Student: The target is the Ricin B lectin domain-containing protein from Steccherinum ochraceum: MTTQTGIIPTGTYVLTNVGASNIAALLDGNDGTPVTGEVNEQTNKGKWIVERLSNNNYTFKNFEYPSRYANVGNRPGTGVNVQGKPGPTQYVVQETRETGKYTIKPVDADPIWGLPDTHTGTPVELRTSFGDKSNWWVFTK

The starting minibinder is: QDYNLSGLGEGQLAMLAFLLRFADAAKTEGQREEALRAFKENLMEMMRQIGQAQRYQQQYQQMFRRLRDPRFRQQLKRQLQRQIRQHRRQQ

Tutor: The structures and outcomes discussed here are all computed predictions, and none has been checked by experiment.

Student: The binder's Gly11, in helix 1, makes a backbone hydrogen bond to the target's Asp28. Does Gly11Asn do anything to binding at all?

Tutor: Yes, it greatly weakens predicted binding, and no reliable bound arrangement emerges. Glycine probably lets the backbone approach Asp28 closely, leaving little room for a side chain. The starting design remains the current lead.

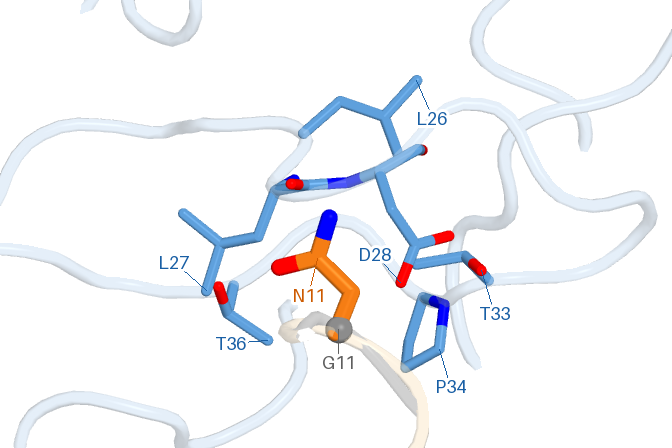
Gly11Asn overlaid on the earlier pose near target Leu27, Asp28 and Thr33, with the old side chain gray, the new one orange and target residues blue. These views use one predicted model apiece and draw its polar contacts as dashes; only those that persist from model to model count as bonds in the text.

Student: Further along helix 1, Met15 rests against the target's Pro34. What is the net effect of Met15Gln?

Tutor: A net gain in predicted binding. Gln15 still lies against Pro34, so the contacts don't explain the gain, though a polar tip may suit a partly exposed site. The edit joins the current lead.

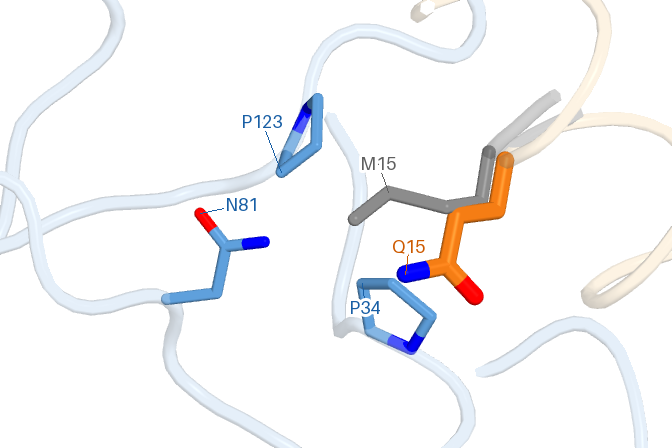
Met15Gln with target Pro34, Asn81 and Pro123.

Student: Phe18, on the same helix, packs against the target's Thr122 and Pro123. Is Phe18Tyr a better binder, a worse one, or equivalent?

Tutor: A better binder, as modelled. Tyrosine keeps that packing, and aromatic rings generally sit well against proline. Its hydroxyl may be comfortable near solvent, but no new hydrogen bond to the target appears. Tyr18 is carried forward.

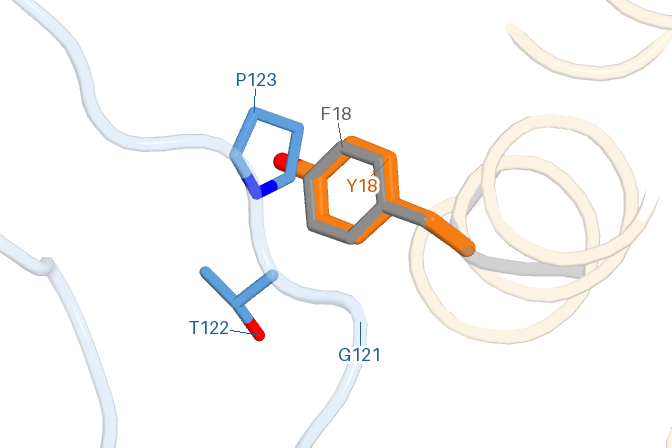
Phe18Tyr with target Gly121, Thr122 and Pro123.

Student: In the current lead, helix 1's Arg21 forms a salt bridge with the target's Asp117, packs against His119 and hydrogen bonds to Thr122. What does Arg21Gln do to the interaction?

Tutor: It is predicted to loosen it severely, leaving no dependable pose. Glutamine is shorter and uncharged, and probably cannot replace the broad guanidinium group that links these target residues. Arg21 stays.

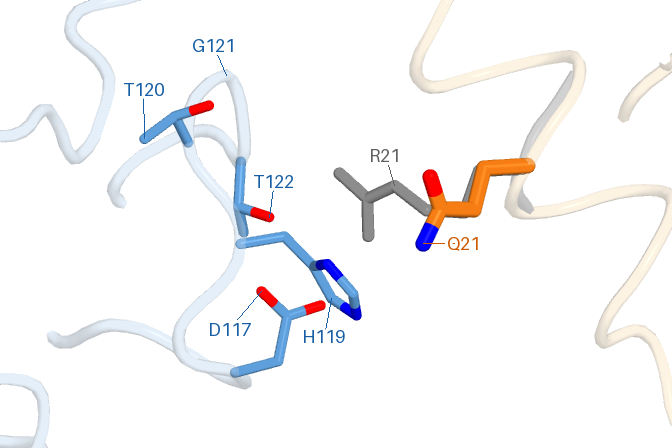
Arg21Gln overlaid on the earlier pose near target Asp117, His119 and Thr122.

Student: Gly9, in the binder loop before helix 1, only grazes the target's Asp28 and Asn30. What would Gly9His mean for target engagement?

Tutor: Probably much weaker engagement, as the prediction fails to settle on a complex. Light contact doesn't guarantee spare room. Glycine may permit a tight approach or a backbone turn that other residues resist, and it is kept.

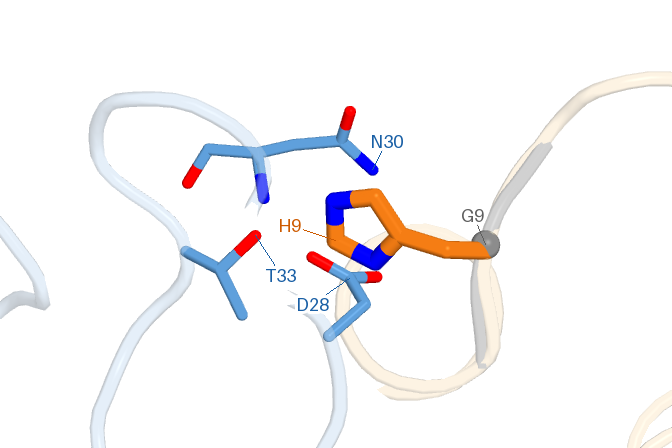
Gly9His overlaid on the earlier pose near target Asp28, Asn30 and Thr33.

Student: With Gly9Asn at that same spot, does the variant retain, exceed or fall short of the current lead's binding?

Tutor: It is predicted to fall far short, again without a trustworthy pose. Asparagine is smaller than histidine and often substitutes for glycine in turns, which suggests that even a modest side chain is too much here. Gly9 remains.

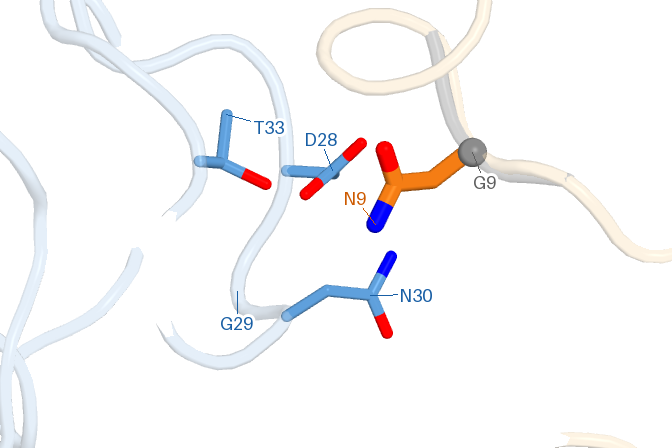
Gly9Asn overlaid on the earlier pose near target Asp28, Gly29 and Asn30.

Student: Ala14, in helix 1, just brushes the target's Leu27 and Gly121. Does Ala14Leu affect binding?

Tutor: Yes, it sharply weakens computed binding, and the binder has no convincing placement. Leucine probably reaches too far for the available space and pushes the helix away. The current lead is unchanged.

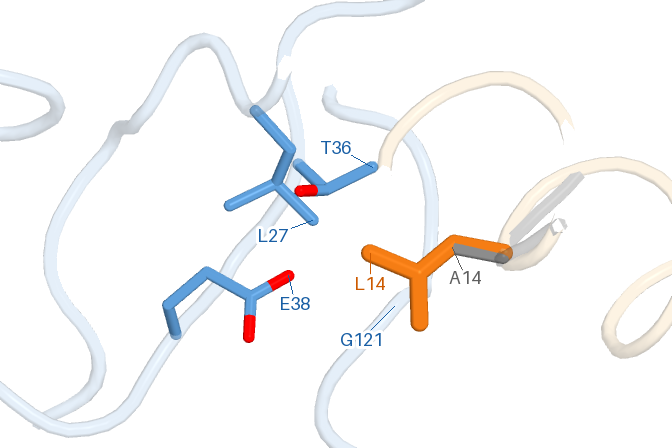
Ala14Leu overlaid on the earlier pose near target Leu27, Thr36 and Gly121.

Student: Back to Arg21 and its contacts with the target's Asp117, His119 and Thr122. What is the net effect of Arg21Lys?

Tutor: A large net loss in predicted binding, with the pose left uncertain. Lysine keeps the positive charge, so charge alone seems insufficient. Arginine's reach and its flat head, able to donate hydrogen bonds in several directions, likely matter too. We keep it.

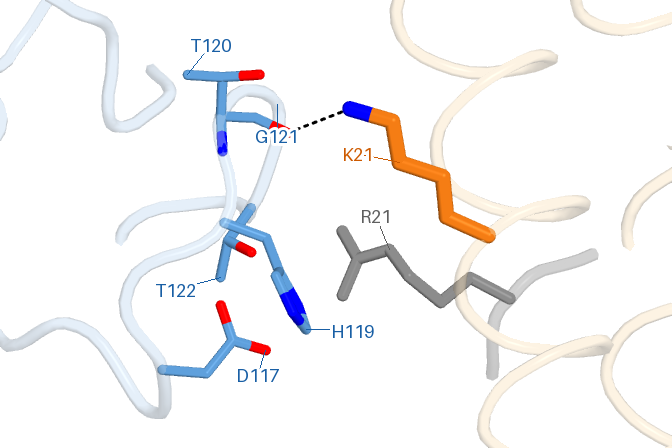
Arg21Lys with target Asp117, His119 and Thr122.

Student: Helix 1's Gln12 makes a backbone hydrogen bond to the target's Asp28, and both hydrogen bonds to and packs against Asn30. Is Gln12Tyr better, worse or equivalent?

Tutor: A far worse binder in the prediction, with no well-defined complex. A stiff, bulky ring probably cannot reproduce the fit of a flexible amide against this polar target loop. Gln12 is retained.

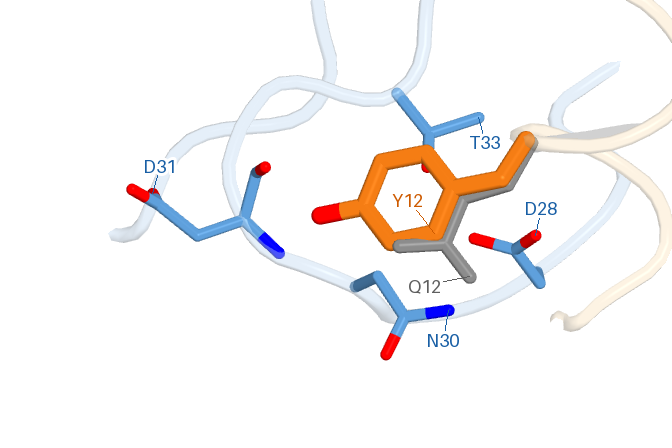
Gln12Tyr overlaid on the earlier pose near target Asp28, Asn30 and Asp31.

Student: Phe22, also in helix 1, has no lasting contact with the target. What does Phe22Lys do to the interaction?

Tutor: It tightens the modelled interaction considerably. Lys22 makes no consistent target contact either, so the contacts offer no explanation. The edit might alter how the binder's helices sit together, or add charge that complements acidic target residues, but those are guesses. Lys22 enters the current lead.

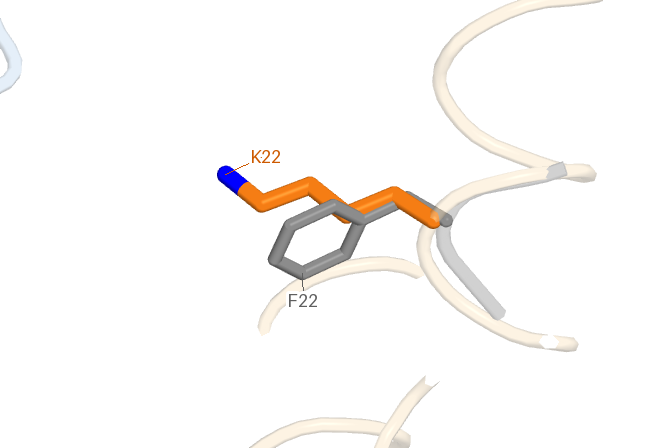
Phe22Lys, with no target residue near enough to be drawn.

Student: Gln57, in helix 3, makes no regular contact with the target. What do you predict for engagement with Gln57Arg?

Tutor: Probably no change. Arg57 also stays clear of the target, and the result suggests that adding positive charge just anywhere isn't enough. The edit is not adopted.

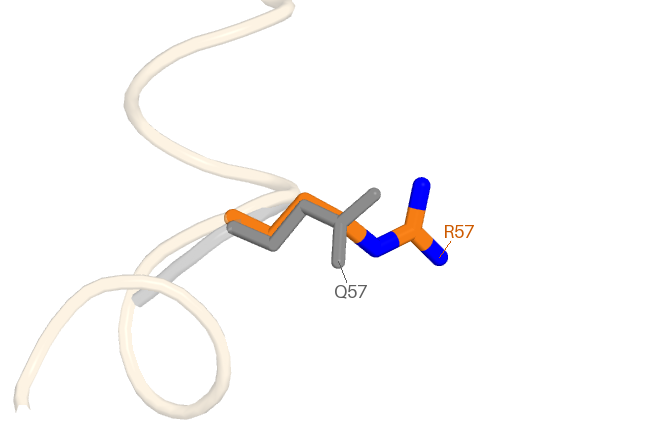
Gln57Arg, with no target residue within drawing range.

Student: Gln49, in helix 2, lightly touches the target's Asp31. Does Gln49Asn retain, exceed or fall short of the current lead's binding?

Tutor: It roughly retains the predicted binding. The shorter asparagine loses that faint contact, which presumably contributes little. With nothing gained, the current lead keeps Gln49.

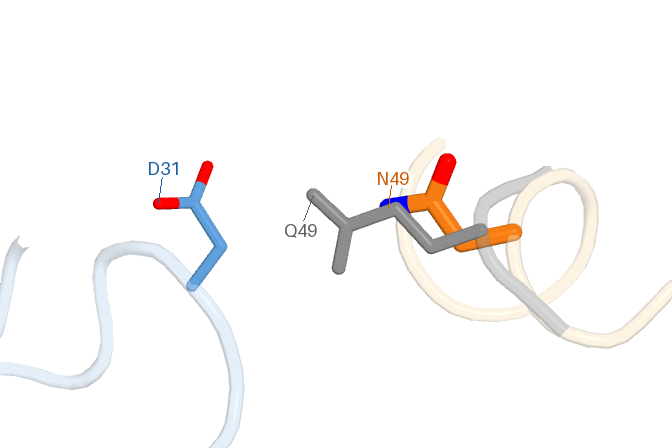
Gln49Asn with target Asp31.

Student: Returning to Gly11 and its backbone hydrogen bond to the target's Asp28, does Gly11His make any difference?

Tutor: Yes, predicted binding is much weaker, and no credible pose is found. Asparagine and histidine differ in shape and chemistry yet fare alike, supporting the idea that this position has no room for a side chain. Gly11 stays.

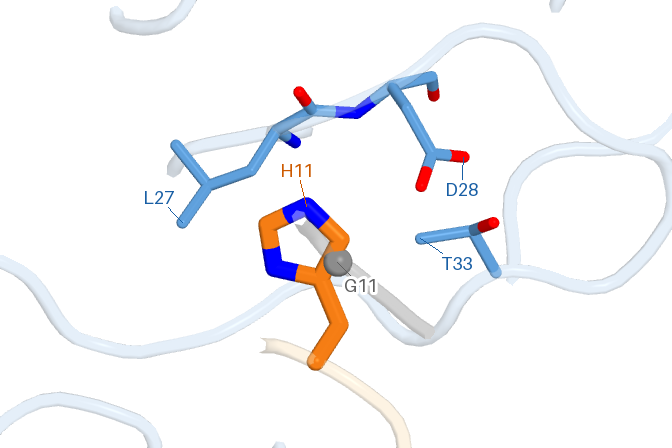
Gly11His with target Leu27, Asp28 and Thr33.

Student: And at Gly9, which skims the target's Asp28 and Asn30, what is the net effect of Gly9Asp?

Tutor: A heavy net loss in computed binding, with no clear docking position. Repulsion from Asp28 could contribute, but histidine and asparagine fare as poorly, so losing glycine's small size or flexibility is the likelier shared cause. The edit is dropped.

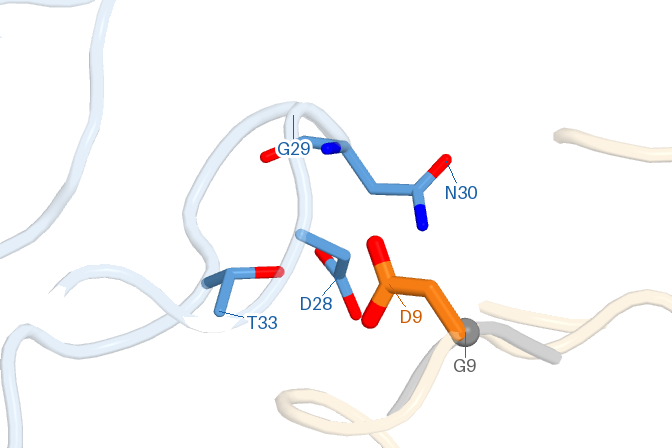
Gly9Asp overlaid on the earlier pose near target Asp28, Gly29 and Asn30.

Student: Ala14 still makes only glancing contact with the target's Leu27 and Gly121. Is Ala14Val better, worse or equivalent?

Tutor: A better binder, according to the prediction. Val14 packs against both residues, and the binder's Arg21 regains the salt bridge to the target's Asp117 seen earlier. Valine seems to fill a shallow space that alanine underfills and leucine overruns. It becomes part of the current lead.

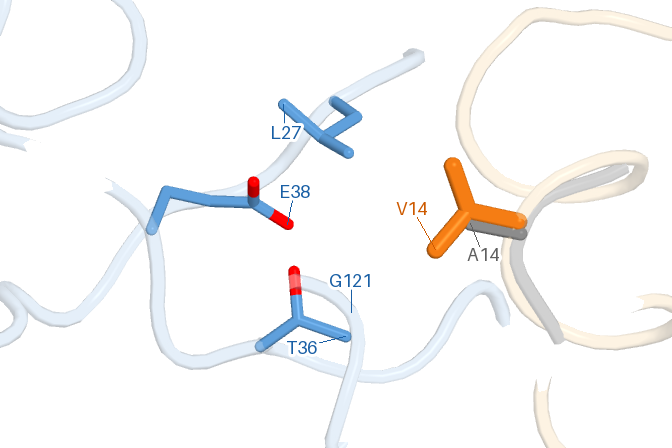
Ala14Val with target Leu27, Thr36 and Gly121.

Student: Arg88, in helix 4, forms a salt bridge with Glu38 on a strand of the target. What does Arg88Tyr do to the interaction?

Tutor: It loosens the predicted interaction. The salt bridge disappears, and Tyr88 makes only marginal contact with the target's Glu41. A neutral ring is probably a poor substitute for a positive charge beside these acidic residues. Arg88 is kept.

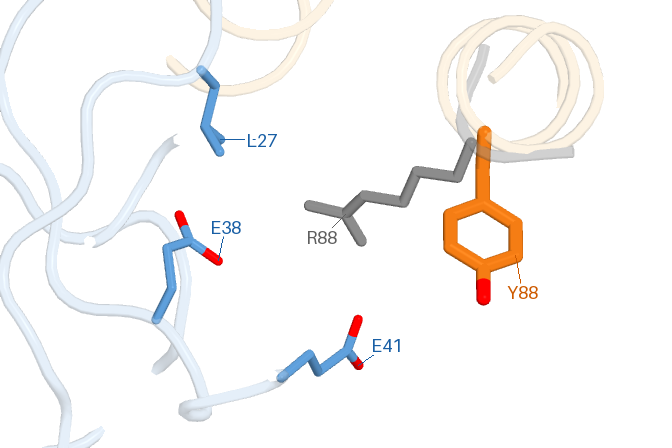
Arg88Tyr with target Leu27, Glu38 and Glu41.

Student: Glu10, at the start of helix 1, packs against the target's Leu27, makes a backbone hydrogen bond to Asp28 and forms a salt bridge with Lys45. What would Glu10Pro mean for engagement?

Tutor: Probably weaker engagement. Pro10 rests against Asp28, but Glu10's interactions are gone, as is the salt bridge from binder Arg88 to target Glu38. Proline often suits the start of a helix, yet it lacks both a backbone NH and a negative charge, which likely accounts for the loss. Glu10 stays.

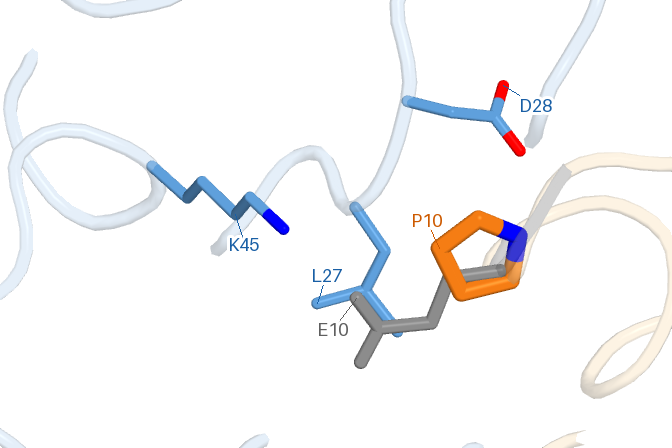
Glu10Pro with target Leu27, Asp28 and Lys45.

Student: Which design comes out best overall?

Tutor: The one carrying Ala14Val, Met15Gln, Phe18Tyr and Phe22Lys. It is predicted to bind far better than the starting design, with a confidently modelled interface. Its sequence is: QDYNLSGLGEGQLVQLAYLLRKADAAKTEGQREEALRAFKENLMEMMRQIGQAQRYQQQYQQMFRRLRDPRFRQQLKRQLQRQIRQHRRQQ

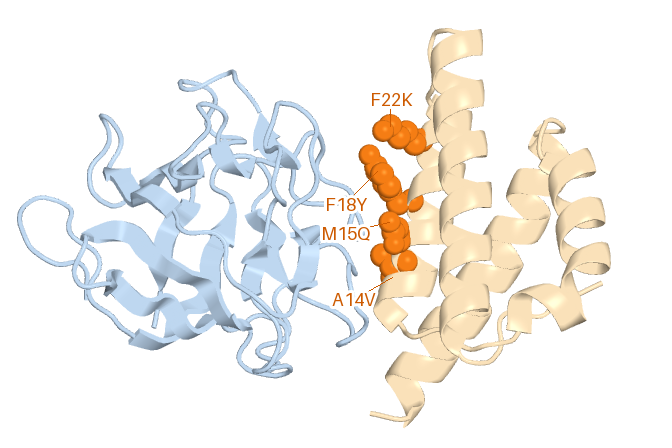
The whole final complex, with the target pale blue, the binder pale orange and the side chains that differ from the start shown as orange spheres.

Student: What does this target want from a binder?

Tutor: The predictions favor helix 1 lying close against the target's loops. At its start, they favor glycine at binder positions 9 and 11, with the backbone of residues 10 to 12 hydrogen bonding to the target's Asp28. Glu10 supplies a negative charge for the target's Lys45, and Gln12 an amide for its Asn30.

Further along, they favor compact, hydrophobic Val14 against the target's Leu27 and Gly121, Gln15 against its Pro34, and the Tyr18 ring against its Thr122 and Pro123. Binder position 21 appears to need arginine specifically, to engage the target's Asp117, His119 and Thr122. Lysine is preferred to phenylalanine at binder position 22, for reasons that remain unclear.

At the binder's far end, Arg88 provides a positive charge for the target's Glu38. Binder Gln91 hydrogen bonds to the target's Lys45, though no candidate tests its importance. The edits at binder positions 49 and 57 make little predicted difference.

In the binder, the predictions argue against adding side chains at 9 or 11, proline at 10, a bulky ring at 12, anything as long as leucine at 14, and giving up the arginine at 21 or 88.